# Reshaping a minibinder against an algal enoyl-CoA hydratase

A lysine on a surface loop of enoyl-CoA hydratase from Trebouxiophyceae offered a binder two kinds of chemistry: a charged tip for polar partners and a hydrocarbon stem for nonpolar ones. In the starting model, both helices of a 91-residue minibinder met this residue.

Target sequence: MGFTSVAVSVDGLVGHLELNRPQKGNAIDQQMWLELPVALQDLLDRGARAIVLSGSGKNFCAGIDLDSLISQVGPVNGSGEDGGCPGRDRHKFRQFVFVLQDAMSAFEACPVPVIAAVAGHCIGAGIDMITACDIRLATAAANFSVKEADLGIVADMGTLQRLPSLVGHGMAAELALTARSFSGTEAQAMHLVSQIYADRDALMAAAHAMARQIAAKSPLAVVGTKRVLLYQRDHSVADGLDYVATWNAAVLPQSADFQEVFAARAEGRRPRFRPLSKL

Starting binder sequence: GDEEEAREFRETMRELDRMEREVNRQFDREMREINREFDRDLREKGLTVEEEEGYLDRDMVVMERVTAQKMAIFFAKTRARKADAARRARS

The predicted pose of the binder on its target:
């Protein structure tokens, strides 16, 4: 794949997706939001069983690209492509928001886990992106902000839906309504990130080590665990227990992955799991 | 007259476009300078948490100023377009 706004690579079973507009703080422009779902699929096609997401250069993501945002809000009177029809202009804007939401939701929909490794700024749409990931790690010096209110914007790419389950409703409200900056250290204390590191090298080494640990497990078990956790978020405990019982009934009997675990133990070796089937 | 006002509108829009290009060029220069200094310090001596926070603060100052400048230009273009639409409606 020839990507221009992101970089992709695979090392063993670990994929790495890197936001790659460092001169613009890795702000998300049209090319990037169109490339993100495709880049995730490319990593899956190349055998990734866990994915590390990072930003090239100093920052993780400075939010949505300002020129891209300005072009979408458009002139009010007669200079839009559709000749000044407010209803058509508003319909088009809503469709644009869905495209941005889909780009963020691709991390959540990804069958394998995504680990966000945050150094530098993670602002606005950067928060929308990492809250759609499964795991978040950061440097202590990382700087976060749910910035949208400072610009007169209601965050609309996923943060208001996903952040409360991570940090609690009260903390999510404080962060989103004040737009205040907070560090990686505070992000860990509120559980937005699970671990912090003193520097960028330590962060990246830890993210890749965690991805390798995940990638060494049964792909069926890892994919299922991610799906059950996401299902549980929006359902009762009783519904979630029924879901996972049914999931395992479909997957676990005669599972090649389950059989491989015991075969490898009997032989004193690490298990080797087959790739997930492709459609 | 009407033609003079139309010409003034076009001149205003050209000037606003020129101002926007200059803001973009200044942003690119300032961010590249900060990035080069950051990369040099990181490579040569590493960065303390406080030093990294200082670079991130400099980023934020540049980004906030440029955002304000670009929004001001956007609103000036919107105002000029509204005035031009009103002139055309009178003719």
């Amino acid at each position: 794949m020839g990507f221009t706004s992101v970089a992709v690579s695979v090392d063993g079973l670990v994929g790495h997706l890197e936001l790659n507009r460092p001169q613009k703080g890795n702000a998300i422009d049209q090319q990037m939001w169109l490339e993100l779902p495709v880049a995730l699929q490319d990593l899956l096609d190349r055998g990734a069983r866990a994915i590390v997401l990072s930003g090239s250069g100093k920052n993780f993501c400075a939010g949505i690209d300002l020129d891209s945002l300005i072009s979408q809000v458009g002139p009010v009177n007669g200079s839009g492509e559709d000749g000044g029809c407010p209803g058509r202009d508003r319909h088009k804007f809503r469709q644009f928001v869905f495209v941005l939401q889909d780009a963020m939701s691709a991390f959540e929909a990804c069958p394998v886990p995504v680990i966000a490794a945050v150094a530098g700024h993670c602002i606005g749409a950067g928060i929308d992106m990492i809250t759609a990931c499964d795991i978040r790690l950061a440097t202590a010096a990382a700087n976060f902000s749910v910035k949208e209110a400072d610009l007169g914007i209601v965050a609309d790419m996923g943060t208001l839906q996903r952040l409360p389950s991570l940090v609690g409703h009260g903390m999510a409200a404080e962060l989103a309504l004040t737009a205040r900056s907070f560090s990686g250290t505070e992000a860990q204390a509120m559980h937005l990130v699970s671990q912090i590191y003193a520097d960028r090298d330590a962060l990246m080494a830890a993210a890749h080590a965690m991805a390798r640990q995940i990638a060494a497990k049964s792909p069926l078990a890892v994919v299922g665990t991610k799906r059950v956790l996401l299902y549980q978020r929006d359902h009762s405990v009783a519904d979630g227990l029924d879901y996972v019982a049914t999931w395992n009934a479909a997957v676990l009997p005669q599972s090649a992955d389950f059989q491989e675990v015991f075969a490898a133990r009997a032989e004193g070796r690490r298990p080797r799991f087959r790739p997930l089937s492709k459609l | 007259g009407d033609e003079e006002e139309a010409r003034e509108f076009r001149e205003t829009m050209r000037e606003l476009d020129r101002m926007e290009r200059e803001v973009n060029r200044q942003f690119d220069r300032e961010m590249r300078e900060i990035n080069r200094e950051f990369d040099r310090d990181l490579r040569e001596k590493g960065l303390t948490v406080e030093e990294e926070e200082g670079y991130l603060d400099r980023d934020m100052v540049v980004m906030e100023r440029v955002t304000a400048q670009k929004m001001a230009i956007f609103f000036a273009k919107t105002r000029a377009r509204k005035a031009d639409a009103a002139r055309r409606a009178r003719s």

Every structure and outcome described here was a computed prediction about the interface, and none was measured in a laboratory.

The lysine, target Lys58, was surrounded by binder Asn35 and Phe38 from the first helix and Leu56 and Asp59 from the second. The second helix ran from target Ala141, past His121, to a target helix bearing Leu66, Asp67 and Ile70. Each variant was made from the best design so far and compared with it.

## Glu53Tyr + Phe74Met

With Glu53Tyr + Phe74Met, both in the second helix, predicted affinity was lower. Glu53 had only grazed target Ala141, whereas tyrosine rested against it. Methionine kept the phenylalanine's partners, target Ile70, Val73 and Gly74, while binder Asp59 lost its packing against target Lys58. A flexible chain may have covered the nonpolar patch less well than a ring, but the two substitutions could not be judged separately. Neither was kept.

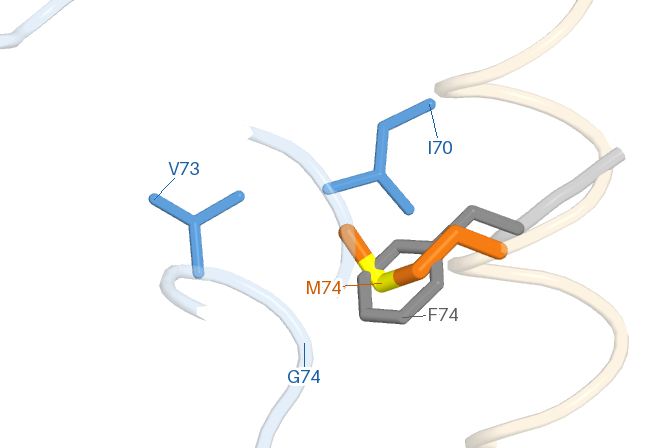
Phe74Met beside target Ile70, Val73 and Gly74, with the old side chain in gray, the new one in orange and target residues in blue. Here and below, any dashes link polar atoms that lie close in one sampled model; the discussion ignores those that don't recur across predictions.

## Asn35Ala

Asn35Ala, in the first helix, was predicted to be severely damaging. The asparagine had formed a hydrogen bond with target Lys58, and the alanine variant could not be placed reliably on the target. A methyl group cannot accept a hydrogen bond, so the result suggested that the amide helped anchor this helix. Asn35 stayed.

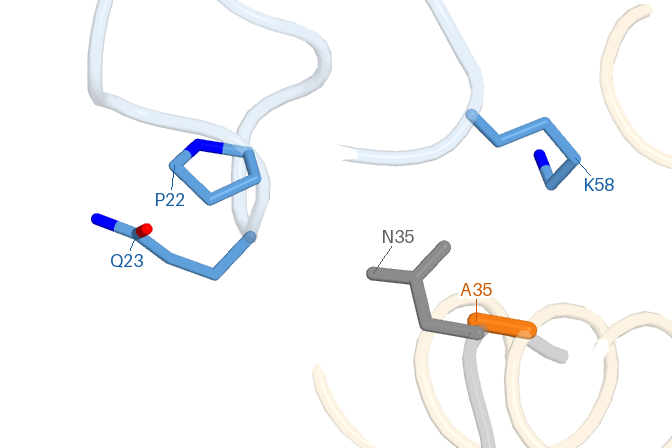
Asn35Ala near target Pro22, Gln23 and Lys58.

## Lys70Leu

Predicted binding was greatly reduced by Lys70Leu in the second helix. The binder's lysine had lain against target Leu66 and formed a salt bridge with target Asp67. With leucine, the binding geometry became uncertain. Leucine could supply nonpolar surface but no positive charge, which made the missing salt bridge a plausible cause. The substitution was dropped.

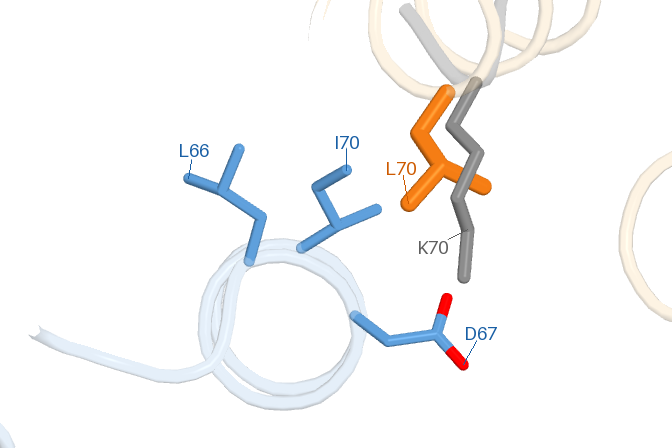
Lys70Leu with target Leu66, Asp67 and Ile70.

## Asp59Glu

Asp59Glu lengthened an acidic side chain in the second helix and came out behind in the prediction. Like aspartate, glutamate formed a salt bridge with target Lys58, hydrogen-bonded to target Asn59 and leaned on target His121. It added a hydrogen bond to His121 but no longer nestled against Lys58. The shorter acid probably fitted this spacing better, and it was retained.

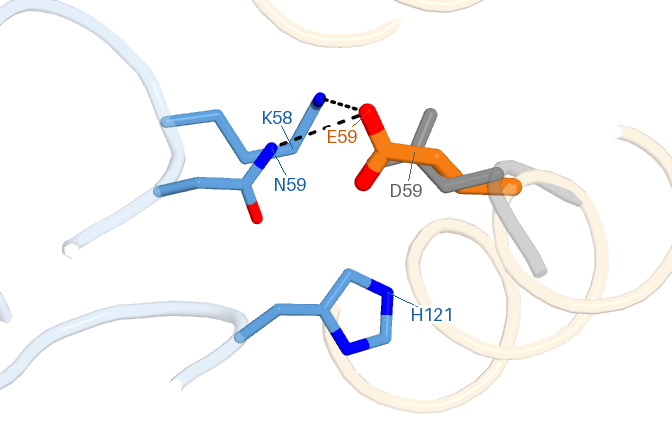
Asp59Glu among target Lys58, Asn59 and His121.

## Lys82Gln

Lys82Gln, toward the end of the second helix, left predicted binding essentially unchanged. The lysine had only brushed target Asn77, and glutamine found no lasting partner. This charge seemed too peripheral to matter much, and the starting sequence remained the best design so far.

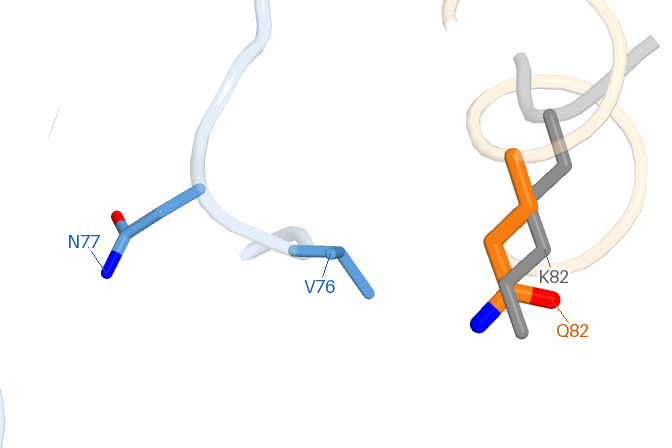
Lys82Gln near target Val76 and Asn77.

## Phe38Tyr

Adding a hydroxyl group through Phe38Tyr, in the first helix, was expected to hurt. Phenylalanine had touched both Lys58 and Arg200 of the target, while tyrosine kept only Lys58. The salt bridge from binder Glu52 to Arg200 also disappeared, as did the packing of binder Asp59 against Lys58.

Elsewhere, binder Asn24 gained a hydrogen bond to target Asp67 and binder Met71 reached target Leu66, but these did not make up the difference. The hydroxyl may have disturbed the arrangement around Arg200. Phe38 was kept.

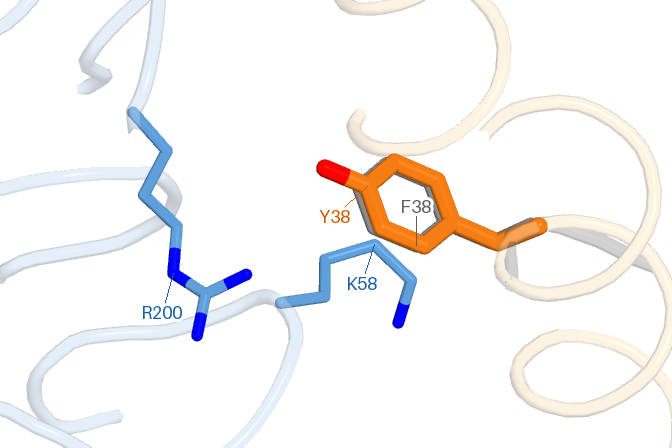
Phe38Tyr with target Lys58 and Arg200.

## Phe38Trp

Phe38Trp put a larger ring system at the same position, and predicted affinity was lower. Where phenylalanine had fitted against target Lys58 and Arg200, the model offered no dependable placement for tryptophan. Crowding was a possible reason, although no contacts were available to confirm it. The starting design again stood.

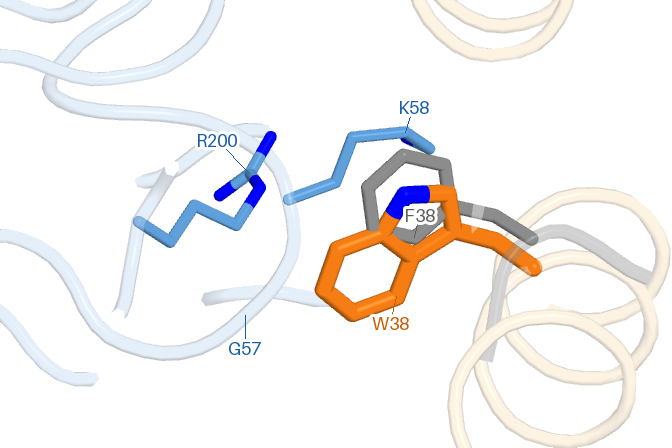
Phe38Trp beside target Gly57, Lys58 and Arg200.

## Glu53Gln

Glu53Gln exchanged an acid for an amide in the second helix, and predicted binding was improved. Glutamine settled against target Ala141, which glutamate had scarcely reached, although binder Asp59 lost its packing against target Lys58. A neutral side chain is generally easier to bury beside a methyl group than a charged one, which may explain the gain. Gln53 was carried forward.

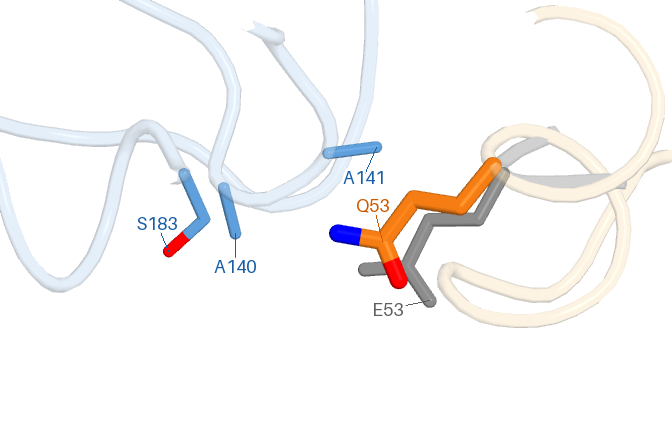
Glu53Gln near target Ala140, Ala141 and Ser183.

## Gln53Thr

Gln53Thr was predicted to be tolerated, with about the same result as the best design so far. The shorter threonine made only glancing contact with target Ala141, and binder Asp59 lost its hydrogen bond to target Asn59. Since threonine matched glutamine without its close packing, the earlier gain may have owed more to removing the charge than to touching Ala141. Gln53 remained in place.

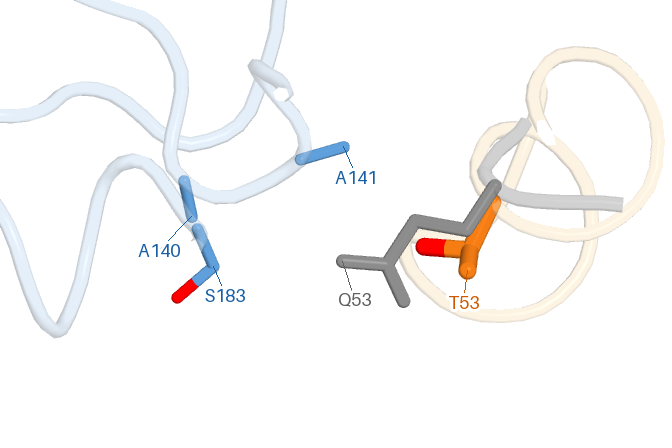
Gln53Thr near target Ala140, Ala141 and Ser183.

## Glu20Ser + Asn24Asp

The first-helix pair Glu20Ser + Asn24Asp came out ahead in the prediction. Glu20 had held a negative charge close to target Asp67, and serine made no persistent target contact, presumably relieving that repulsion. However, Asp24 brought a new negative charge near Asp67, which Asn24 had hardly touched. The contacts therefore did not fully explain the gain, and neither substitution could be credited alone. Both joined Gln53 in the best design so far.

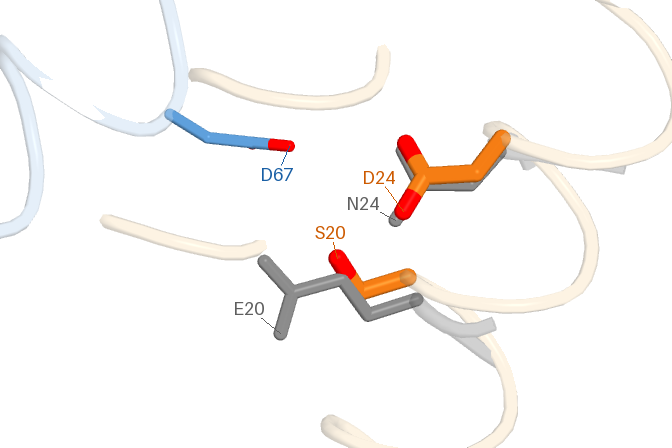
Glu20Ser + Asn24Asp with target Asp67.

## Asp24Glu + Leu56Phe

Predicted affinity was far lower with Asp24Glu + Leu56Phe, which altered both helices. Leu56 had been tucked against target Lys58, Gly120 and His121, with a backbone hydrogen bond to His121, while Asp24 had sat near the like charge of target Asp67. The variant yielded no trustworthy bound arrangement. A rigid ring might have crowded the leucine's site, or the longer acid might have increased repulsion. Both substitutions were discarded.

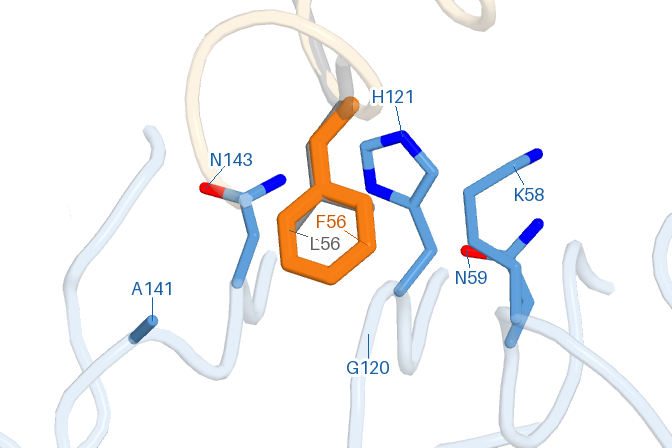
Leu56Phe among target Lys58, Asn59, Gly120, His121, Ala141 and Asn143.

## Leu56Tyr

Leu56Tyr, made alone, reduced predicted binding. Tyrosine kept the leucine's packing partners, extended to target Ala141 and Asn143, and hydrogen-bonded to target Arg200 and the backbone of Gly120. Farther away, binder Arg88 gained a salt bridge with target Glu81.

Against these gains, the backbone hydrogen bond to target His121 vanished, along with the bond from binder Asp59 to target Asn59. The bulky ring may have shifted the helix from its preferred seat, so that added contacts did not mean a better fit. Leu56 stayed.

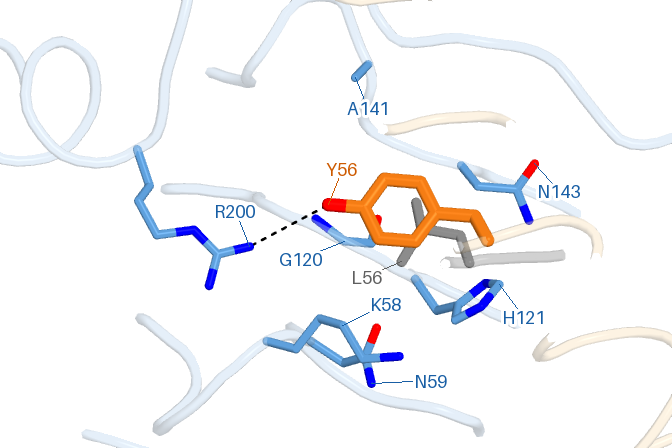
Leu56Tyr with target residues including Lys58, Gly120, His121, Ala141, Asn143 and Arg200.

## Gln53Met + Phe74Leu

Gln53Met + Phe74Leu, both in the second helix, came out behind in the prediction. Methionine lay against target Ala141 as glutamine had, but leucine held only target Ile70 and gave up Val73 and Gly74. Binder Asp59 also switched its hydrogen bond from target Asn59 to His121. Poorer coverage of the target helix was a reasonable explanation, though the pairing left it unproven. Neither substitution was adopted.

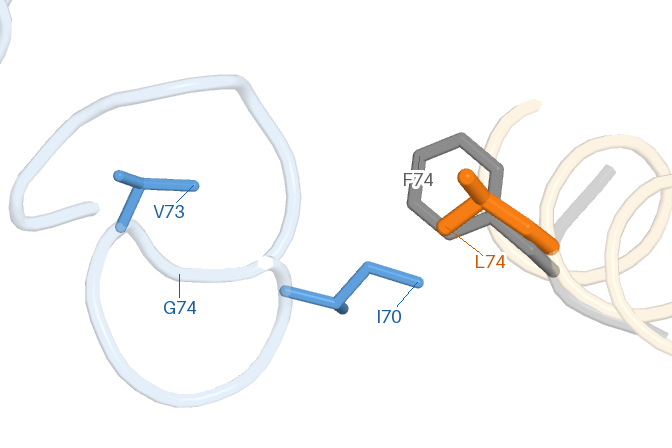
Phe74Leu beside target Ile70, Val73 and Gly74.

## Gln53Leu + Met60Leu

Placing two leucines in the second helix, Gln53Leu + Met60Leu, was expected to hurt badly. Gln53 had rested on target Ala141 and Met60 on target His121, and each leucine only skimmed the corresponding partner. Branched leucine may have lacked the reach of the longer side chains. Threonine had been tolerated at position 53 with similarly faint contact, which cast suspicion on Met60Leu without isolating it. The pair was set aside.

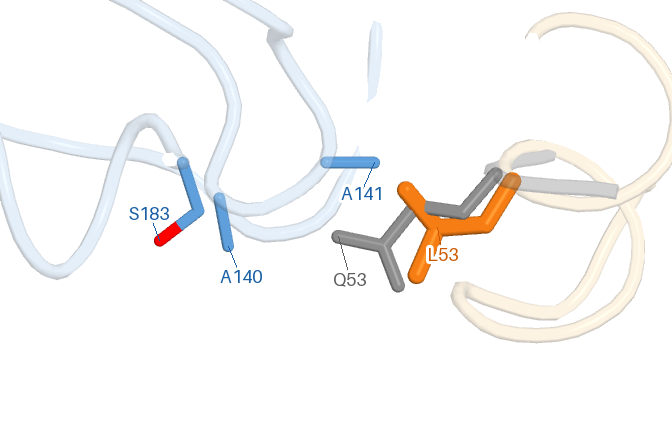
Gln53Leu near target Ala140, Ala141 and Ser183.

## Phe38Val

With Phe38Val in the first helix, predicted binding was sharply reduced. The ring had spanned target Lys58 and Arg200, whereas valine made no consistent contact with the target. Binder Glu52 lost its salt bridge to Arg200, and binder Asp59 its hydrogen bond to target Asn59. Together with the tyrosine and tryptophan results, this suggested a site suited to a plain ring of phenylalanine's size. Phe38 was retained.

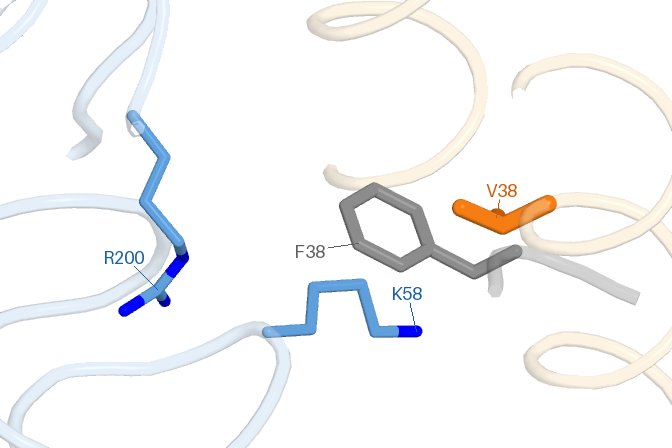
Phe38Val with target Lys58 and Arg200.

## Met63Trp

Met63Trp, in the middle of the second helix, was predicted to be advantageous. In the best design so far, methionine had leaned on target His121. Tryptophan kept that contact and also covered target Asn59 and Ala62. Its broad, rigid ring probably filled surface that methionine had left open, and the substitution was kept.

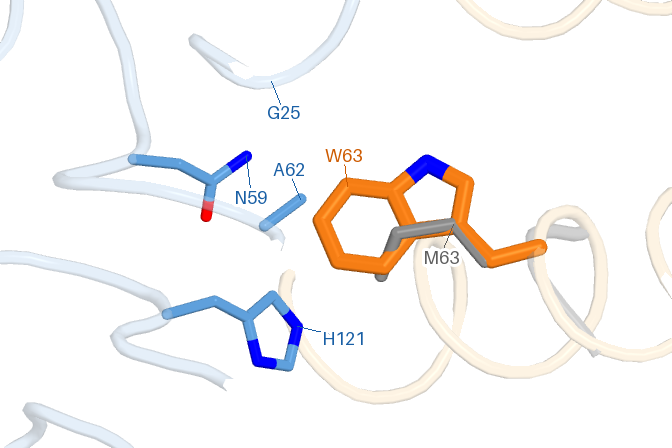
Met63Trp among target Gly25, Asn59, Ala62 and His121.

## Glu20Ser + Asn24Asp + Glu53Gln + Met63Trp

The best design overall carried Glu20Ser + Asn24Asp + Glu53Gln + Met63Trp. It came out far ahead of the start in the prediction, and its interface was modelled with confidence.

Final binder sequence: GDEEEAREFRETMRELDRMSREVDRQFDREMREINREFDRDLREKGLTVEEEQGYLDRDMVVWERVTAQKMAIFFAKTRARKADAARRARS

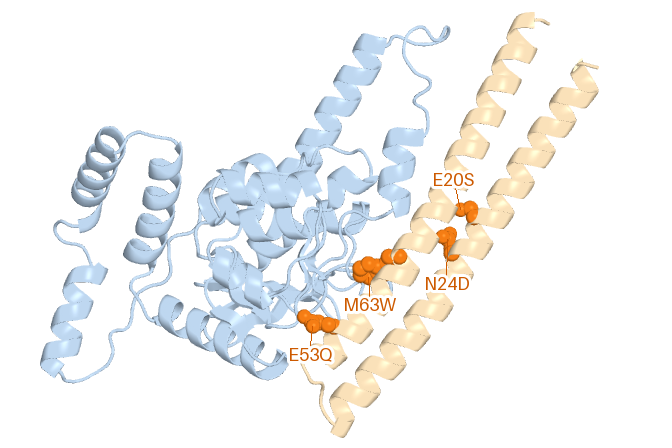
The whole final complex, with the target in pale blue, the binder in pale orange and the side chains that differ from the start as orange spheres.

## What this target wanted from a binder

The predictions favored a close fit around target Lys58: an amide at binder position 35, a plain aromatic ring at 38, leucine at 56 and a short acid at 59. Beside target His121, they favored tryptophan at binder position 63 and, less certainly, methionine at 60. Near target Ala141, a neutral polar side chain such as glutamine or threonine suited position 53.

Along the target helix, the predictions preferred lysine at binder position 70, where it could meet both Leu66 and Asp67. Phenylalanine appeared preferable at 74, although its replacements were tested only in pairs. The final model also held salt bridges from binder Asp28, Glu52 and Glu64 to target Lys24, Arg200 and Lys147, respectively, none of them tested directly.

The changes to avoid, according to the predictions, were stripping the polar groups from binder positions 35 and 70, enlarging or shrinking Phe38, lengthening Asp59 and putting an aromatic ring at 56. Extra bulk was favored at position 63, where it extended the interface while preserving the existing contact, and disfavored around target Lys58, where it appeared to displace interactions already in place.